The target is a tetratricopeptide repeat protein from Capnocytophaga leadbetteri.

Target sequence: MEKELQEADAAFEKEEYEKAYIIYTKYENNLDGEQYYRLGWMYATTNATDKNFEKARIYFEKGANLNNADAMNGLGSIYRIGGNGVTQNYEKSLFWYKKAIEKGSIKAMNNLAACYYNGEGTTKDLEKAKYWYKKACEAGNQKGCDNLKKLN

Starting binder: LRFRFAGRLTEEESDEAIEELIHADFNEVLEVARAVAAREGADARFVQRLYRLLFLKDNGLSPEQKERLLR

The two are predicted to dock like this:
């Protein structure tokens, strides 16, 4: 198990997603938070399955329950978009983006800023949008920098 | 842009639409995805590709992921 999971981690980092998927699904009840995030990510982006967002949500929830910030951010995006087996819900989206930020997600800063900019699950608030784009930019996220520049 | 995708698309038309929407704003893509998905007889593969694109826009659209969307 441990040696195969190390091989799956290496395969994922090399973008060999089918290899990683086979091993992660073999051990799906014994993954750590990062591995659950990666499995959910593959359902959201690479696997062409019916209701793939519902599958991604299930595994992102398992990763989030193990305090993985990227899984929390993934849940935020799943609820922001909806579809493919998931009911869209901006309130849950905001909740998970905020949790992801508490756990160090830089992507969630940029994504939360977009929610304030568009008034998704909250009143439109350009000052809060600028604040979170700036935080993302300062943390090294170029997308946050570019978005902040558009607003100034 | 929404009305352009009103009918069932050929595979080539779907690929062209995705390539265009890669450069579109997140909310523009979301509006297209919702409109297409709401239609009776919607192309399930095209709808799935739109939702994959939306997720990647929030989480990083690498050259490799862009190529996978266009296949």
């Amino acid at each position: 198990m441990e040696k195969e999971l190390q091989e799956a981690d290496a395969a994922f980092e090399k973008e060999e997603y089918e290899k990683a998927y086979i091993i992660y699904t073999k051990y799906e009840n014994n993954l750590d938070g990062e591995q659950y995030y990666r499995l959910g990510w593959m359902y959201a982006t690479t696997n062409a399955t019916d209701k793939n967002f519902e599958k991604a949500r299930i595994y992102f929830e398992k990763g989030a329950n193990l305090n993985n910030a990227d899984a929390m951010n993934g849940l935020g995006s799943i609820y922001r978009i909806g579809g493919n087996g998931v009911t869209q819900n901006y309130e849950k989206s905001l909740f998970w983006y905020k949790k992801a930020i508490e756990k160090g997600s830089i992507k969630a800063m940029n994504n939360l800023a977009a929610c304030y900019y568009n008034g998704e699950g909250t009143t439109k608030d350009l000052e809060k949008a600028k604040y979170w784009y700036k935080k993302a930019c300062e943390a090294g996220n170029q997308k946050g920098c570019d978005n902040l520049k558009k607003l100034n | 842009l929404r009305f352009r995708f009103a009918g069932r698309l050929t595979e080539e038309e779907s690929d062209e639409a995705i390539e265009e929407l890669i450069h579109a704003d997140f909310n523009e893509v979301l509006e297209v995805a919702r409109a297409v998905a709401a239609r009776e007889g919607a192309d399930a593969r095209f709808v799935q590709r739109l939702y994959r694109l939306l997720f990647l826009k929030d989480n990083g659209l690498s050259p490799e992921q862009k190529e996978r969307l266009l296949r």

Every structure and binding effect described here was predicted by computation, not measured.

## Round 1: R34L

R34L decreased predicted affinity. In helix 2 of the binder, arginine had only grazed the target's R80, I81, Q88 and Y90, and leucine made no lasting contact. This largely polar edge may suit a long, polar side chain better.

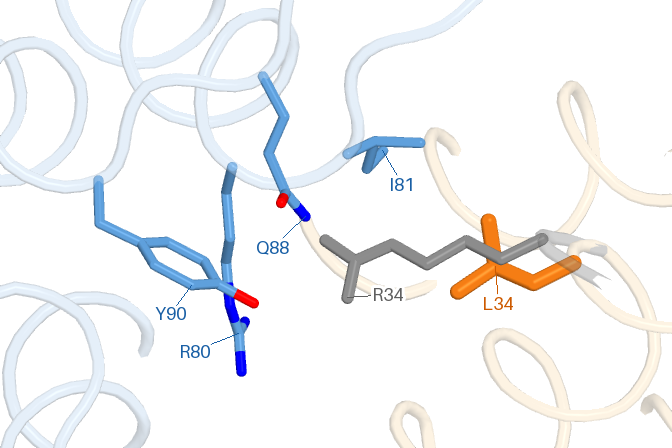
R34L near target R80, I81, Q88 and Y90, with the old side chain gray, the new one orange and target residues blue. Dashes in these pictures mark polar contacts in a single prediction; the text follows the consensus of the predictions, so the two can differ.

## Round 2: N27V+L54F+L56H+N59G

This variant underperformed badly in silico and could not be placed reliably on the target. The mutations removed the asparagines that hydrogen-bonded to target N118 and N73 and replaced the helix 3 leucines lying against target I81 and T45. Their effects could not be separated.

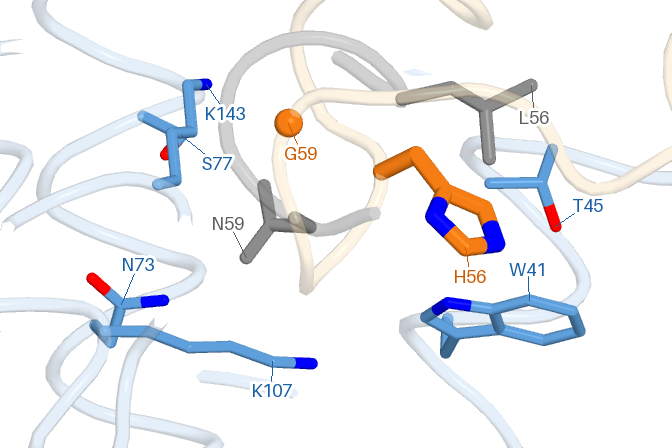
L56H and N59G overlaid on the earlier pose, near target T45, N73 and K107.

## Round 3: N27D

With N27D, predicted affinity increased, and the variant became the baseline. This helix 2 position traded a hydrogen bond to target N118 for a salt bridge with target R80. A negative charge beside that arginine plausibly helped, although distant contacts changed too, including a new hydrogen bond from binder Q48 to the backbone of target A48.

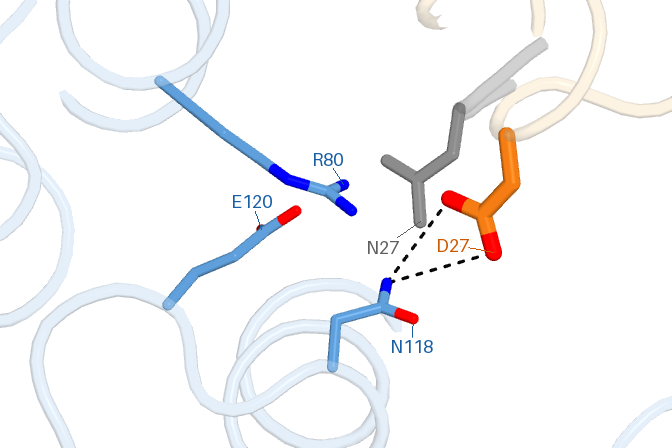
N27D with target R80, N118 and E120.

## Round 4: D27A+V36Q+L56M

The triple mutant was expected to be a much weaker binder, and its binding mode was uncertain. D27A removed the salt bridge to target R80, L56M altered the side chain against target T45, and V36Q changed a position outside the interface. The lost charge was a plausible but unproven contributor.

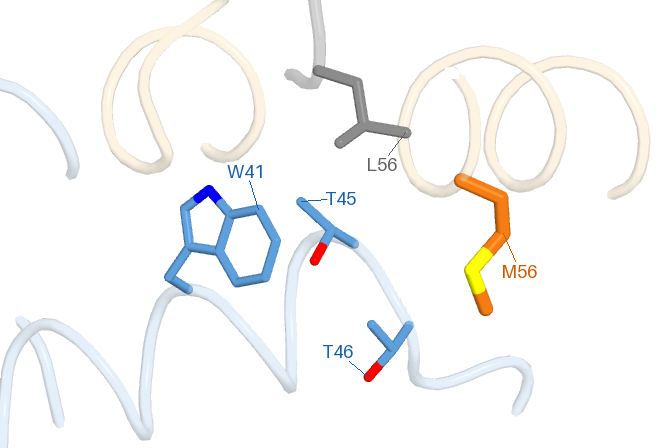
L56M overlaid on the earlier pose, beside target W41, T45 and T46.

## Round 5: Y51R

Y51R underperformed the baseline in silico. Like tyrosine, arginine lay against target F53, I81, G83 and N84, and it added a hydrogen bond to N84. However, its helix 3 neighbors Q48 and R52 lost contact with target A48, which may have outweighed the gain.

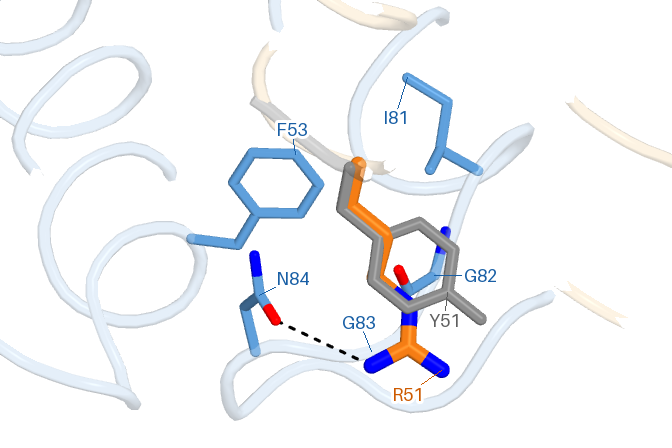
Y51R among target F53, I81, G83 and N84.

## Round 6: D58S

Predicted affinity decreased with D58S. In helix 3, aspartate had rested against target K107 and hydrogen-bonded to it through the backbone. Serine instead bonded to target S77 and, through the backbone, N111. Losing a negative charge near a lysine may have been costly, and binder contacts with target A48 and E15 also dropped away.

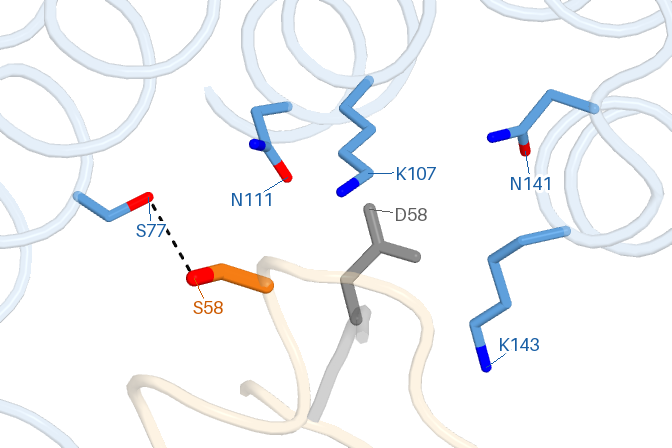
D58S near target S77, K107 and N111.

## Round 7: L56R

L56R was expected to make a far weaker binder, and no dependable model of the complex emerged. Leucine had sat against target T45, close to W41. A long, charged side chain was probably hard to accommodate on that mostly nonpolar surface.

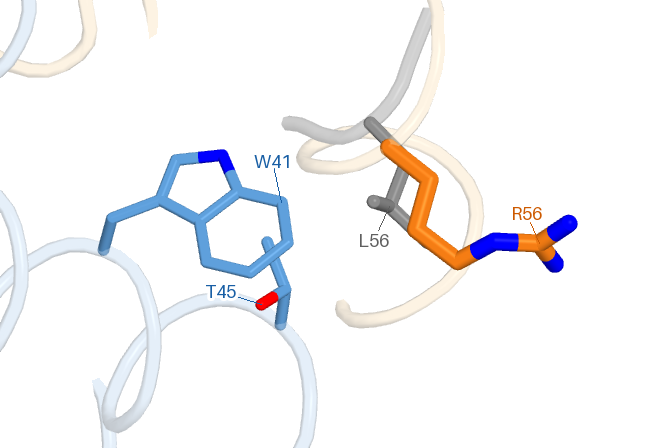
L56R overlaid on the earlier pose, next to target W41 and T45.

## Round 8: D58A

The D58A variant underperformed in silico. Like serine, alanine exchanged the contacts with target K107 for a backbone hydrogen bond to target N111. Binder Q48 also lost its bonds to the target's A48–T49 loop, and binder E64 approached the like-charged target E15. Both single replacements thus suggested that aspartate suited this baseline.

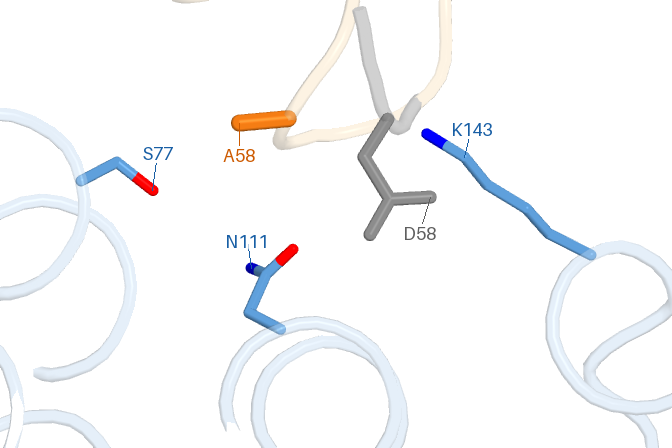
D58A near target S77, N111 and K143, with the old binder overlaid on the new pose.

## Round 9: R34K+Q48I+K57L+L61F

Predicted affinity decreased sharply for this combination. Binder R34 had been hydrogen-bonding to target R80 and Y90, and Q48 to target A48, T49 and N52; lysine and isoleucine kept none of these bonds. Binder L57 retained the backbone bond to target K143, and F61 still met target W41, so the lost polar contacts seemed the likelier cause.

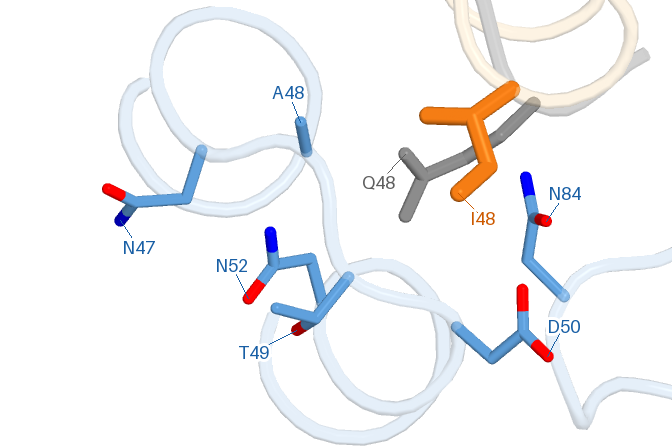
Q48I beside target A48, T49, D50 and N52.

## Round 10: L56F

L56F fell far below the baseline in silico. Phenylalanine reached target W41 as well as T45, but neighboring binder F55 lost contact with target F53. Together with round 7, this suggested that position 56 had little room for bulk.

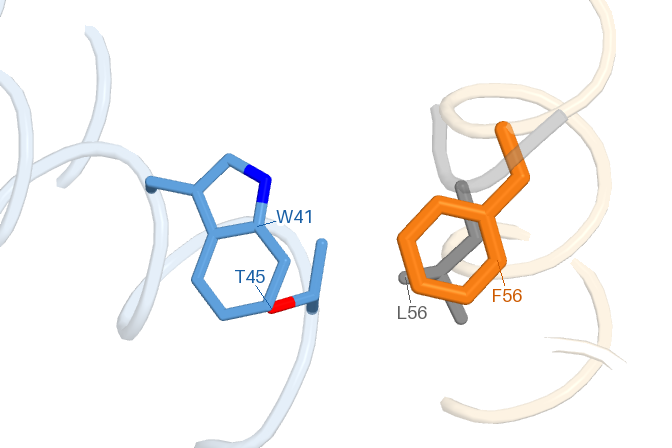
L56F against target W41 and T45.

## Round 11: R52M+L54I+N59D+L61M

This variant was expected to be a weaker binder. Binder M52 lay against target T45 and T46 but lacked arginine's hydrogen bond to the T45 backbone. Binder I54 and M61 preserved contact with target I81 and W41, respectively, while D59 gained a hydrogen bond to W41 and a salt bridge with target K107. Those polar gains evidently fell short.

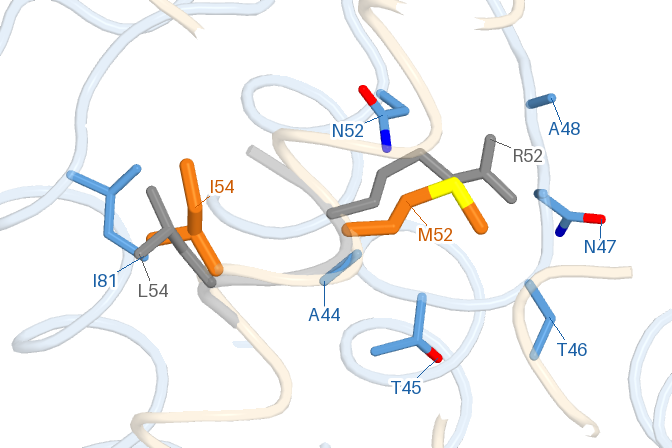
R52M and L54I near target T45, T46, A48 and I81.

## Round 12: D27E

D27E decreased predicted affinity. Glutamate kept the salt bridge with target R80 and added a hydrogen bond to target N118, but its extra length brought it near target E120. Repulsion between the acids may have offset the added contact.

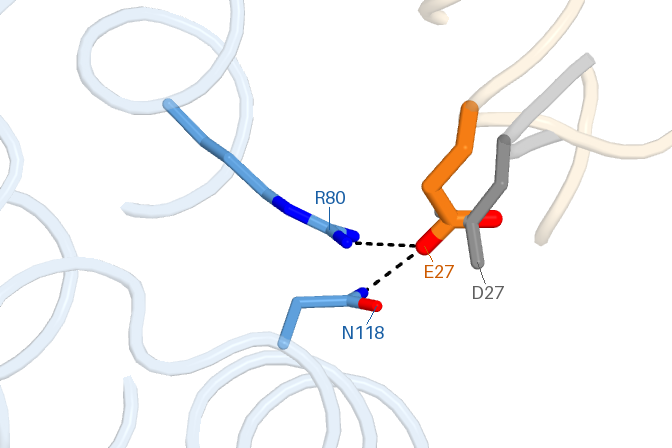
D27E with target R80 and N118.

## Round 13: R34F+Y51H+D58A+L69P

These mutations underperformed by a wide margin in silico, and the binder shifted on the target. Binder F34 could not keep arginine's hydrogen bonds, H51 no longer covered target G83, and A58 left target K107. In helix 4, L69P gave up packing against target Y17 and T46, and proline may also have distorted the helix.

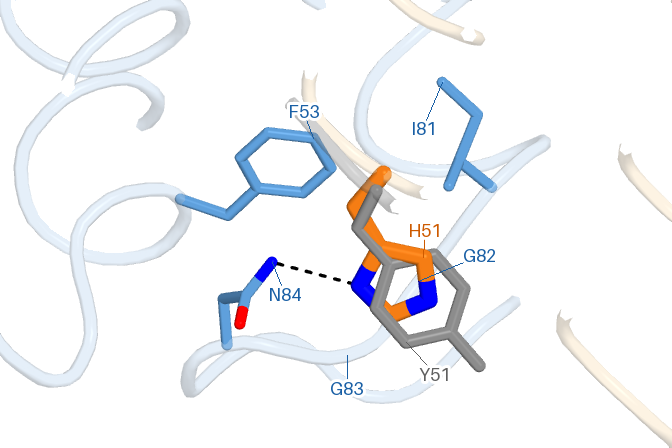
Y51H near target F53, I81 and N84.

## Round 14: F26D+L30H+R34Y+D58N

A much weaker binder was expected from this set. Binder D26 formed a salt bridge with target K143, H30 hydrogen-bonded to target R80 and E120, and N58 to target S77. These gains apparently did not compensate for changes such as losing F26's aromatic packing against target R80 and I81 and R34's hydrogen bonds.

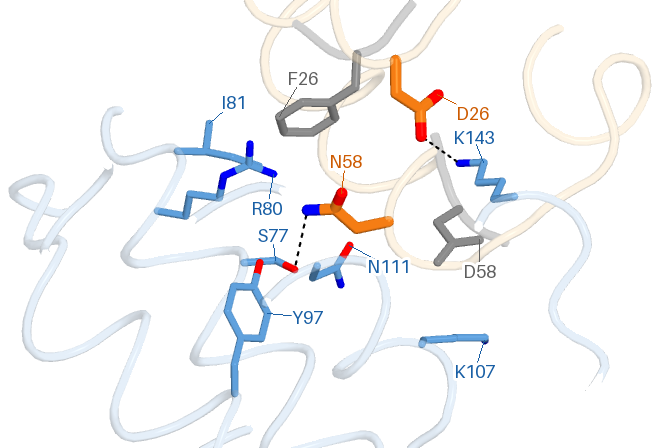
D58N and F26D near target S77, R80, I81, N111 and K143.

## Round 15: L30M+Y51R+D58S+N59Q

This combination outperformed the baseline in silico and replaced it. In helix 2, methionine reached target I81, whereas leucine had made no stable contact. Binder Q59 gained a backbone hydrogen bond to target K107, S58 bonded to target S77 and N111, and R51 covered the same patch as tyrosine. Y51R and D58S had each underperformed alone, so their effects may depend on context, or the other mutations may have outweighed them.

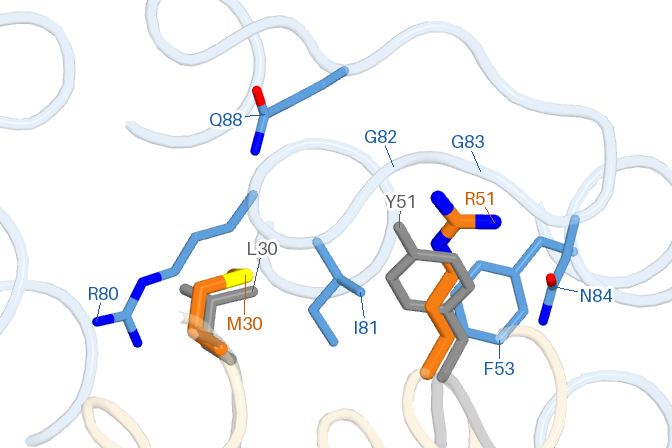
Y51R and L30M around target F53, I81 and N84.

## Round 16: E40P+Q48S+L56M

Predicted affinity increased with these mutations, which were carried forward. Binder P40 sat in a loop outside the interface, S48 only brushed the loop around target A48, and M56 met target T45 as leucine had. The benefit may have been indirect: binder Q59 now hydrogen-bonded to target N73 and S77, and L61 settled against target W41. Methionine at 56, also present in round 4, was therefore acceptable here.

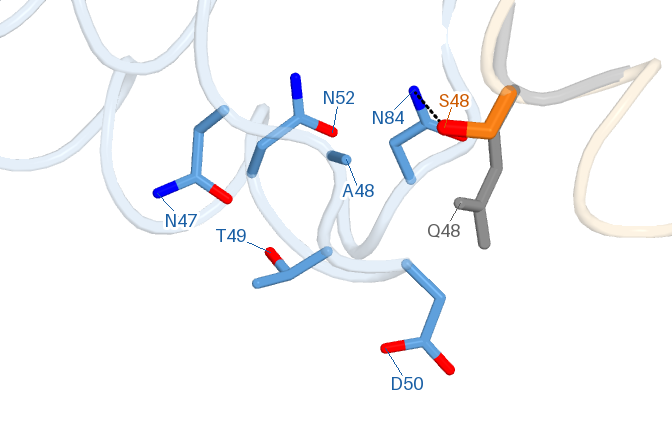
Q48S beside target A48, T49, N52 and N84.

## Round 17: F26Y+R51E+S58Y+Q59M

The variant was expected to be a far weaker binder. Binder Y26 lost contact with target R80 and I81, and E51 with target G83 and N84. Binder Y58 and M59 added packing but surrendered the side-chain hydrogen bonds to target S77 and N73, possibly leaving those polar groups covered without partners.

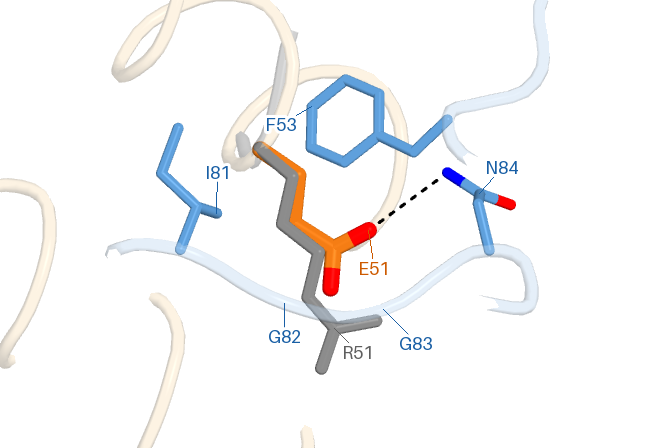
R51E near target F53, I81, G83 and N84.

## Round 18: R2A

R2A left predicted affinity essentially unchanged, and the baseline was kept. Neither side chain at this N-terminal loop position engaged the target. Binder R51 lost a hydrogen bond to target N84 at no apparent cost.

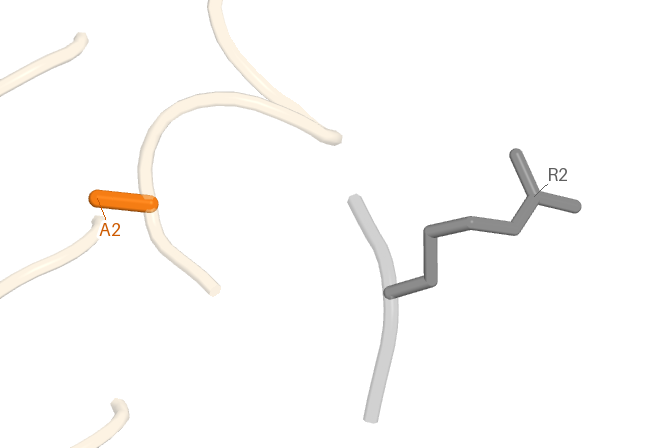
R2A with the old binder overlaid on the new pose and no target residue close enough to draw.

## Round 19: A38S+S48Q+R51Y+M56L

This set, which restored three starting residues, underperformed in silico. Binder Q48 regained contact with target A48 and T49, Y51 and L56 packed much as their predecessors had, and S38 stayed clear of the target. However, binder Q59 lost its bonds to target N73 and S77, and L61 left target W41. This reversal of round 16's gains supported their importance without singling out a mutation.

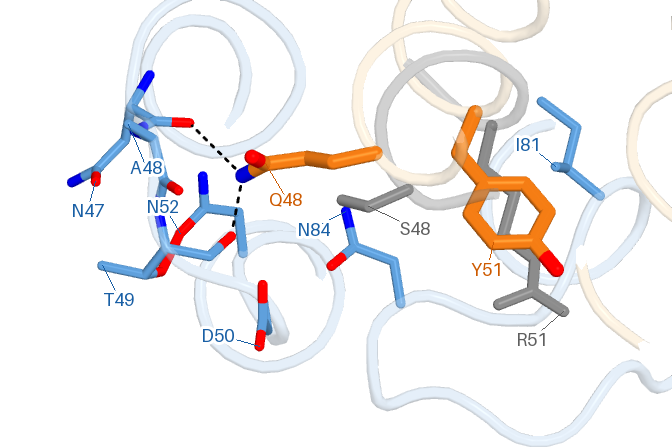
R51Y and S48Q near target A48, T49, I81 and N84.

## What the predictions favor

The best design came from round 16 and carried N27D+L30M+E40P+Q48S+Y51R+L56M+D58S+N59Q. It far outperformed the starting binder in silico, with a confidently modelled interface.

Final binder: LRFRFAGRLTEEESDEAIEELIHADFDEVMEVARAVAARPGADARFVSRLRRLLFMKSQGLSPEQKERLLR

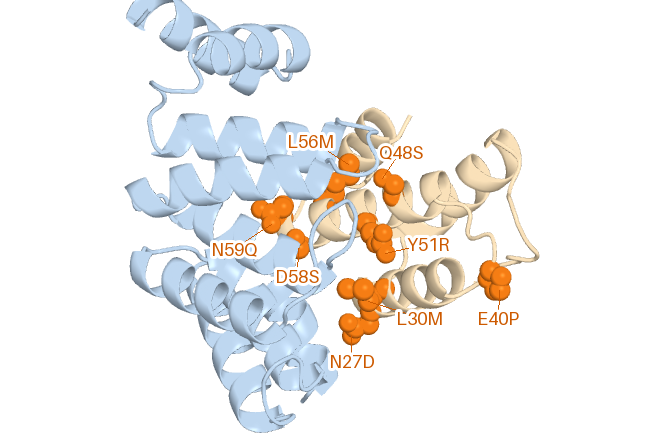
The final complex, with the target pale blue, the binder pale orange and side chains that differ from the start as orange spheres.

The predictions favor an interface centered on helix 3. Binder F55, never mutated, filled a largely hydrophobic pocket that included target W41, A44, F53, F60 and I78. Around it, nonpolar binder side chains covered target I81 (F26, M30 and L54) and W41 (L61 and L69). Position 51 accepted tyrosine or arginine against target F53 and N84, depending on context. Position 56 suited methionine or leucine against target T45, but not arginine or phenylalanine.

At the polar sites, the predictions favor hydrogen-bonding side chains at binder 58 and 59, finally serine and glutamine facing target S77 and N73, and arginine at 34 near target Y90. Aspartate was preferred to asparagine or glutamate at binder 27, although the final model paired it with target N118, near E120, rather than with R80. The results argue against bulk or charge at 56, a longer acid at 27, and trading the polar side chains at 34, 58 and 59 for hydrophobic ones.